Changing a nanobody's interface with an SRPBCC family protein

The target, an SRPBCC family protein from Mycoplasmatota: MNYQVELLIDAPFEKVATLYVDLNLMPIWEIGLKSIEHTEKHLFETNSKGIFHFEFGEHKMPMKVSVEKNDLPYQIIQIFEVPGAWNRCDNHFLDRGEQTLWQMDVTFKFENDMNLPLERFVEKTKASMTVFKTFAEKDQ

The starting binder, a nanobody of 116 residues: EVQLVESGGGLVQAGGSLRLSCAASGSISSLDDVGWYRQAPGKQRVVVASILDRDSIDYSNSVKGRFTISRDNAKNTVYLQMNSLKPEDTAVYYCWLLRGQIVQYWGQGTQVTVSS

Predicted complex (target, then binder):
Amino acid sequence: MNYQVELLIDAPFEKVATLYVDLNLMPIWEIGLKSIEHTEKHLFETNSKGIFHFEFGEHKMPMKVSVEKNDLPYQIIQIFEVPGAWNRCDNHFLDRGEQTLWQMDVTFKFENDMNLPLERFVEKTKASMTVFKTFAEKDQ
Amino acid sequence: EVQLVESGGGLVQAGGSLRLSCAASGSISSLDDVGWYRQAPGKQRVVVASILDRDSIDYSNSVKGRFTISRDNAKNTVYLQMNSLKPEDTAVYYCWLLRGQIVQYWGQGTQVTVSS
């Protein structure tokens, strides 16, 4: 499954890119994120790996995160993995002066094909991006 | 881990009704996506009904107006009320749960057979 989403953010692109990888602020916009575990270097360098520990009620959900490419402030490509699923997010931040055009190319690979409507994945991705947009547009 | 167990399937005459239940081992969050698939003999699994996020409900065109999906998060249970059943509704019905848009849980399925 592959789709693209884009969103205009009312903030300069270097600010947006900096906020996107700020580990201390990430729990504000990554709903359910409780802690981040990384192995050797700064998480978000190219080839870096870590684990995002999510909690939803009493359920714990560890998610493997790796960075395929970091070319910030212009681009970052992240891989997210759980048993039975793989997700690649290719993020581009395009300079629009006082605004940023955020484009995301999303790929999902599921071990079991769910055949869910693509439209619902697009809607959920855009909703998640909007949470970050709202956060990034505020004064920090 | 979440385990999903379906019940309520069976044999019913056309025009009849059945209510399927899906019990989850552990809590269902209001942010989890839940739903029902079905797989007819020799066919692929197809989505029947879903509750996306809290209360965004979708139905396949073939069941719209006849089937009702619901959930009771206090009981960790998902339901499918199936009315005006047709022979074309004959399938194995699977419960599913999608957490965080990526983590899938599936039931073992329950057989529904609609005779003419």

The site combines a target helix carrying R120, F121, E123, K124 and T125, a largely hydrophobic set of strand residues including F54, F56, M61, M63, V82 and F108, and a loop running through N112, M114 and L116. In the starting design, the binder's CDR3 lies against the strands and reaches both helix and loop. Binder D33 and D53 form salt bridges with target K124, binder D58 pairs with target R120, and the binder's framework residues Y37 and W106 rest against target M114.

Nothing here is measured: the structures are predictions, and every verdict on binding is inferred from them. Residues are numbered sequentially along each chain, without an antibody numbering scheme. Every swap is in the binder, and each mutant is built from and compared with the reference, the best design up to that point.

Mutant 1. L98V, in CDR3, is predicted to be neutral. The leucine only grazes target M114 and F121, and the shorter valine makes similarly faint contact with target L116. Binder S29 gains contacts with target F56 and G57, while binder V103 loses target M61. Position 98 seems to contribute little in this setting, and the starting design remains the reference.

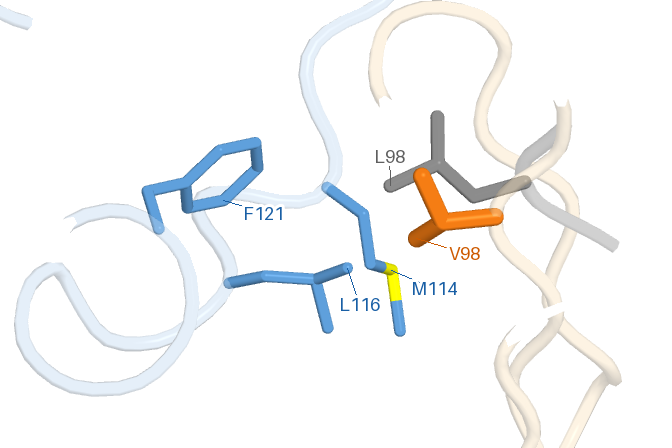
L98V beside target M114, L116 and F121, with the old side chain in gray, the new one in orange and the target's residues in blue. The close-ups each come from a single predicted structure, whose polar contacts are dashed; the text goes by what most predictions agree on, which may be fewer bonds.

Mutant 2. R99G, in CDR3, is predicted to be deleterious. The arginine lies against target F56 and H59, where its long side chain can cover ring surfaces. With glycine, the model cannot place the binder reliably, so there are no new contacts to read. Lost packing and a more flexible loop are both plausible causes. R99 stays.

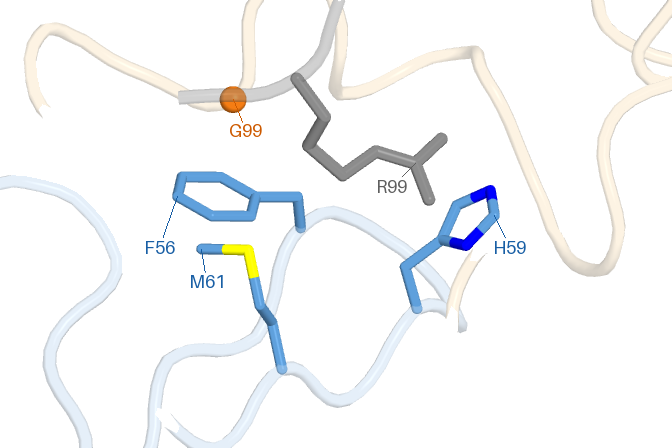
R99G with target F56, H59 and M61.

Mutant 3. Q104K, also in CDR3, gives a poorer predicted binder. The glutamine touches target F110 and M114 and hydrogen-bonds to the backbone of target N112. The lysine mutant yields no trustworthy arrangement of the complex, so any explanation is tentative, but a charged amine may suit this partly nonpolar spot less well than a neutral amide. The swap is dropped.

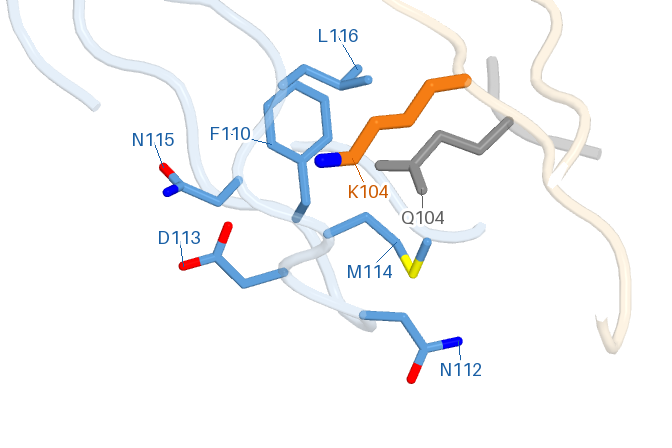
Q104K with target F110 and the stretch from N112 to L116.

Mutant 4. D53R, in CDR2, is predicted to be tolerated, with no clear gain or loss. The aspartate's salt bridge to target K124 disappears, and the arginine merely brushes K124 and target A127. Elsewhere, binder V2 meets target H59 and binder L98 meets target M114, while binder S27 loses its hydrogen bond to target E58. That a charge reversal costs so little suggests this salt bridge is dispensable, perhaps because binder D33 also pairs with K124. The reference is unchanged.

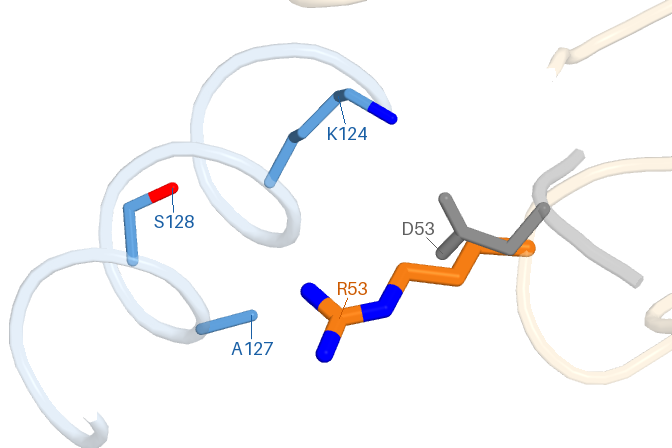
D53R with target K124, A127 and S128.

Mutant 5. G100L, in CDR3, is predicted to be strongly beneficial. The glycine has no consistent contact with the target, whereas the leucine nestles among target F54, F56, M61 and M63. Aromatic rings and methionines are natural partners for an aliphatic side chain, and burying this surface probably accounts for much of the gain. The wider interface shifts too: binder L31 and S50 gain backbone hydrogen bonds with target K124 and R120, respectively, while binder R99, I102 and W106 lose target H59, F108 and M114. This mutant becomes the reference.

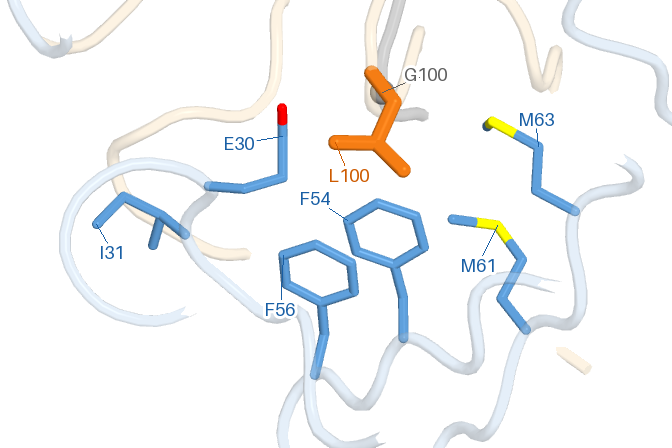
G100L with target E30, I31, F54, F56, M61 and M63.

Mutant 6. I102S, in CDR3, is predicted to be severely damaging. The isoleucine sits against target V82 and A85; the serine leaves both and touches target F108 instead. A small hydroxyl side chain is likely a poor filler for this nonpolar patch. The disturbance also spreads, as binder Y37 loses its packing and hydrogen bond with target M114, and binder D58 comes close to the like-charged target E123. I102 is retained.

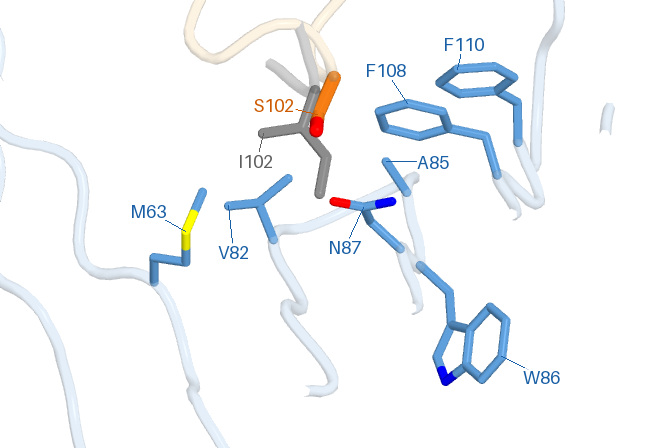
I102S with target M63, V82, A85, W86, N87, F108 and F110.

Mutant 7. R99F makes a much poorer predicted binder. In the current reference the arginine contacts target F56 and M61. Phenylalanine keeps both and adds target H59, so the local contacts do not explain the loss. Farther away, binder L31 loses target I31 and its backbone hydrogen bond to target K124, and binder D33 no longer lies against K124, though it gains a salt bridge to target R120. Taken with R99G, this suggests that arginine's long, flexible, charged side chain supports the fit in a way that neither glycine nor a rigid ring can. R99 is kept.

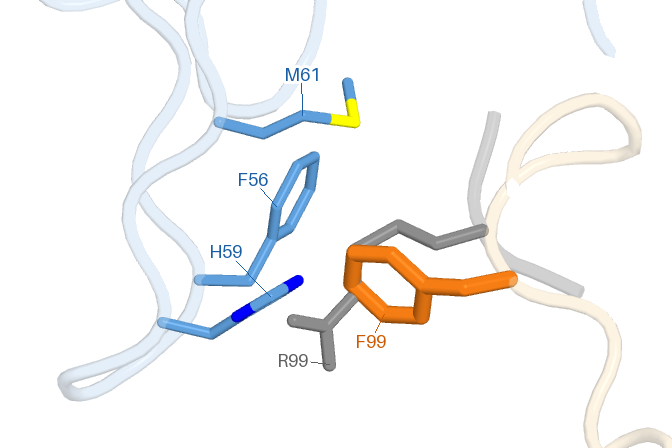
R99F with target F56, H59 and M61.

Mutant 8. S50D, in CDR2, is predicted to be advantageous. The serine hydrogen-bonds with target R120, and the aspartate replaces this with a salt bridge. A carboxylate complements the arginine's guanidinium group in both charge and geometry, which is the likely source of the improvement. Binder W106 also regains target M114, while binder L52 loses touch with target K124. The reference now carries G100L+S50D.

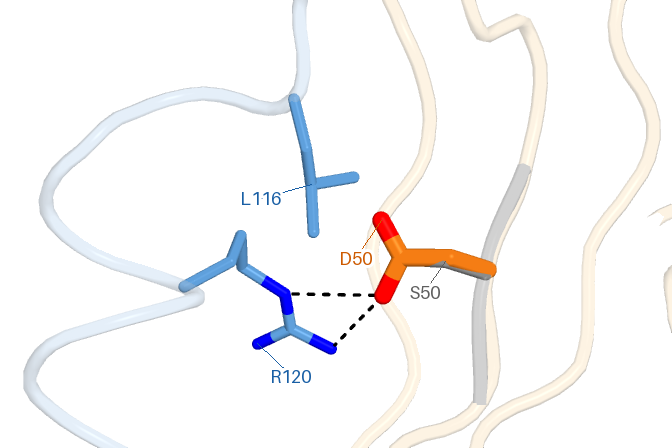
S50D with target L116 and R120.

Mutant 9. D33L, in CDR1, is predicted to be deleterious. The aspartate both lies against target K124 and forms a salt bridge with it. Leucine cannot pair with the charge and contacts target R120 instead. Among other shifts, binder Y37 loses its hydrogen bond to the backbone of target M114, and binder V47 loses target L116. Of the acids facing K124, D33 appears to matter more than D53, although they are tested in different backgrounds and with different replacements. The swap is not kept.

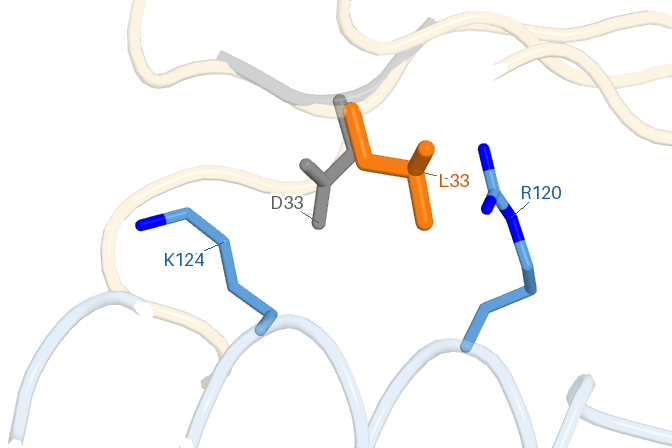
D33L with target R120 and K124.

Mutant 10. L52R, in CDR2, is predicted to be highly damaging. The leucine rests against target R120 and E123. Arginine gains a salt bridge to E123 but brings its positive charge close to R120, and binder S56 loses its hydrogen bonds to both of these target residues. Repulsion and the broken network probably outweigh the new ion pair, a reminder that a charge must suit all its neighbours. The reference stands.

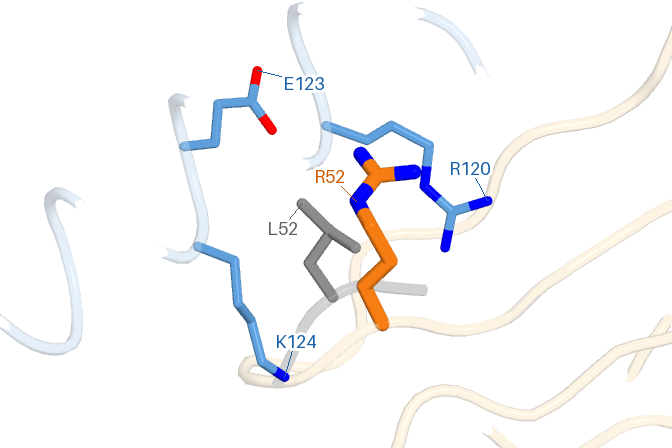
L52R with target R120, E123 and K124.

Mutant 11. Q101V, in CDR3, is a far poorer predicted binder. The glutamine touches target F108 and K124 and hydrogen-bonds to target T125 and the backbone of target F121. Valine preserves the contacts with F108 and K124 but has no polar group to make those bonds. Extra packing of binder I102 against target N87 and F108 does not compensate. The amide appears to tie CDR3 to the target helix, and Q101 stays.

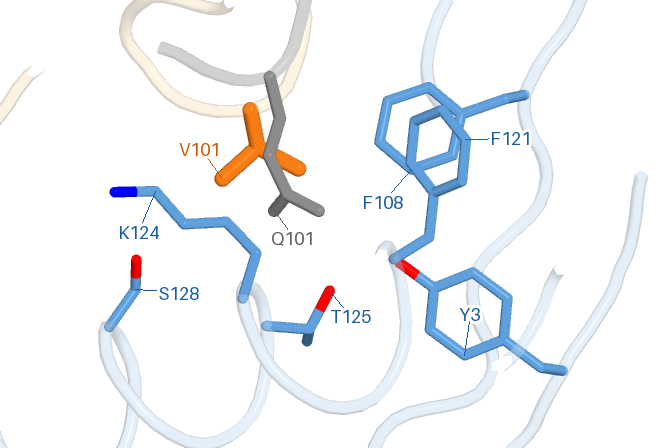
Q101V with target Y3, F108, F121, K124, T125 and S128.

Mutant 12. L98I is predicted to be strongly deleterious. Both isomers contact target M114, so the contacts at this position do not account for the result. Nearby, binder Q104 loses its hydrogen bond to the backbone of target N112 and gains contact with target F110, while binder Q101 gains a bond to target Y3. A subtle shift of CDR3 is possible. Branching near the backbone is not a sufficient explanation, since valine shares it and is neutral in the starting design. L98 is retained.

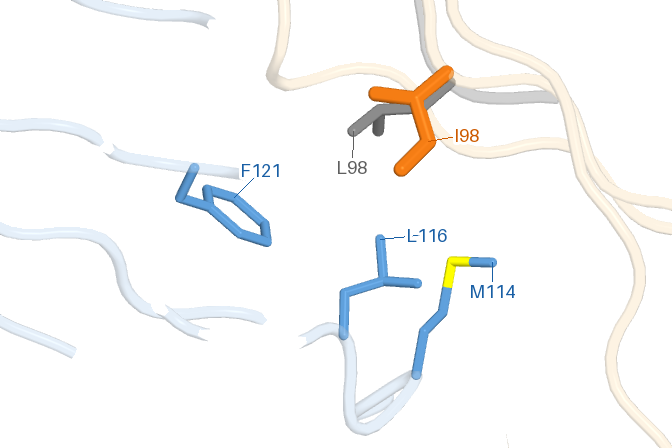
L98I with target M114, L116 and F121.

Mutant 13. I57L, in CDR2, is predicted to be neutral. Either side chain makes only glancing contact with target R120, and no other contacts change. The position seems too peripheral for this small difference in shape to matter, and the reference keeps its isoleucine.

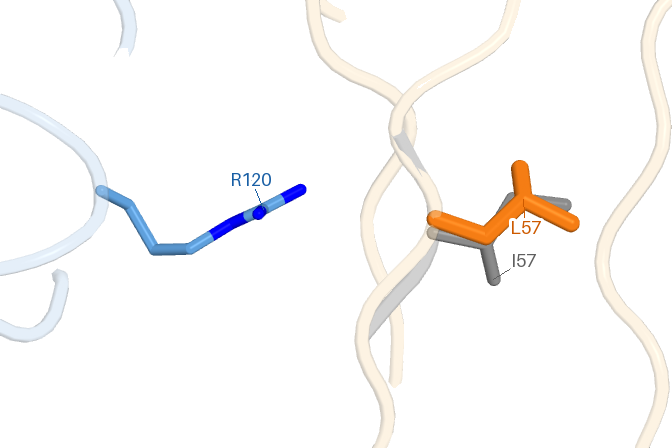
I57L with target R120.

Mutant 14. With S56R, in CDR2, the design becomes a much poorer predicted binder. The serine hydrogen-bonds to target R120 and E123, with a further backbone bond to R120. Arginine trades all this for a salt bridge to E123, and binder D53 and V47 lose packing against target K124 and L116, respectively. As with L52R, reaching E123 comes at the expense of the bonds to R120, suggesting that a small polar residue fits here better than a long cation. S56 stays.

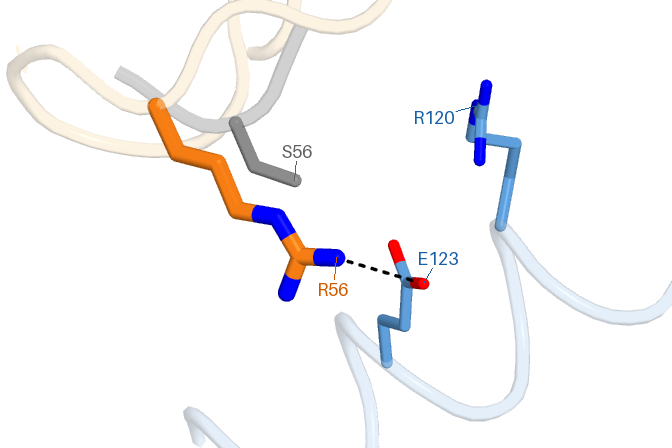
S56R with target R120 and E123.

Mutant 15. G26E, in CDR1, is predicted to be damaging. The glycine scarcely reaches target H59. Glutamate makes fuller contact with it, but binder V2 loses its own contact with H59, and binder Q101 gains a hydrogen bond to target Y3. These exchanges do not clearly explain the decline; the loop may depend on glycine's backbone freedom, or the new acid may be unwelcome near target E58. The swap is discarded.

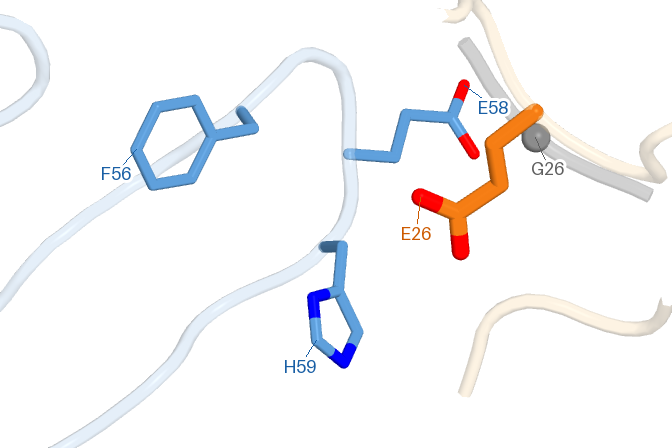
G26E with target F56, E58 and H59.

Mutant 16. L52I is predicted to be beneficial. Leucine lies against target R120 and E123, whereas isoleucine lies against R120 and target K124. Binder D53 gives up its packing against K124, and binder L100 loses target M61. Isoleucine may fit the aliphatic stems of the two basic side chains better, without the repulsion that arginine brings to this position. This mutant becomes the reference.

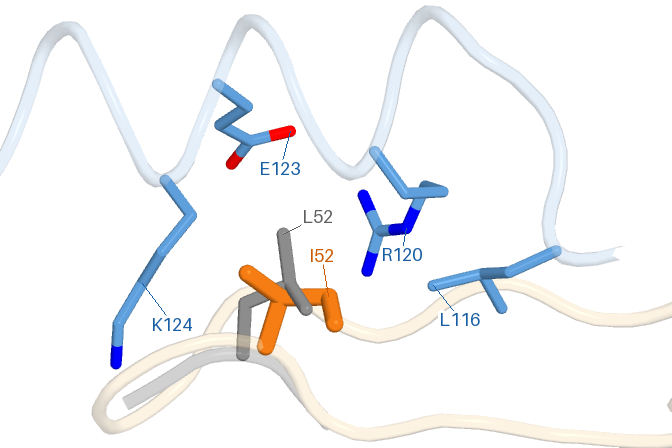
L52I with target L116, R120, E123 and K124.

The best design overall carries S50D+L52I+G100L. It is a far better predicted binder than the starting nanobody, and its interface is modelled with confidence.

Its sequence: EVQLVESGGGLVQAGGSLRLSCAASGSISSLDDVGWYRQAPGKQRVVVADIIDRDSIDYSNSVKGRFTISRDNAKNTVYLQMNSLKPEDTAVYYCWLLRLQIVQYWGQGTQVTVSS

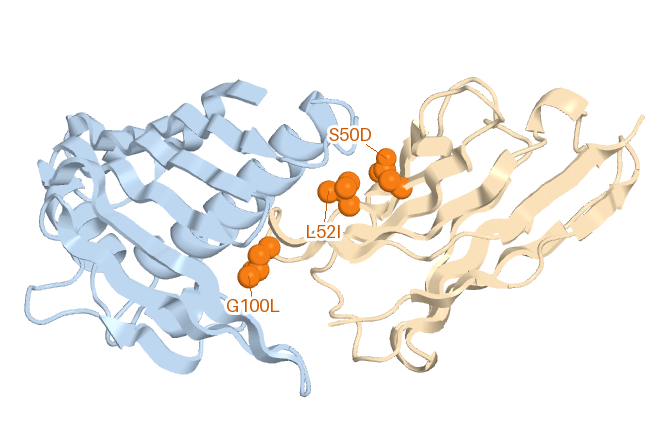
The whole final complex, with the target in pale blue, the binder in pale orange and the side chains that differ from the start as orange spheres.

On the target's strands, the predictions favor hydrophobic side chains from CDR3: leucine at binder position 100 against target F54, F56 and M63, and isoleucine at 102 against target F80, V82 and A85. They also favor keeping arginine at 99, leucine at 98, and the glutamines at 101 and 104, whose amides reach the target's helix and loop. Binder Y37, W96 and W106 cover target M114 in the final model, though no swap tests them.

Along the helix, the predictions favor acids at binder positions 33 and 50, paired with target K124 and R120, respectively, together with isoleucine at 52 and a small hydrogen-bonding residue at 56. Positions 53 and 57 appear more forgiving. The changes to avoid are arginine at 52 or 56, removal of the acid at 33, a small polar residue at 102, loss of the amide at 101 or 104, and glutamate at 26. Even swaps that preserve the local contacts, as R99F and L98I do, can be predicted to cost a great deal.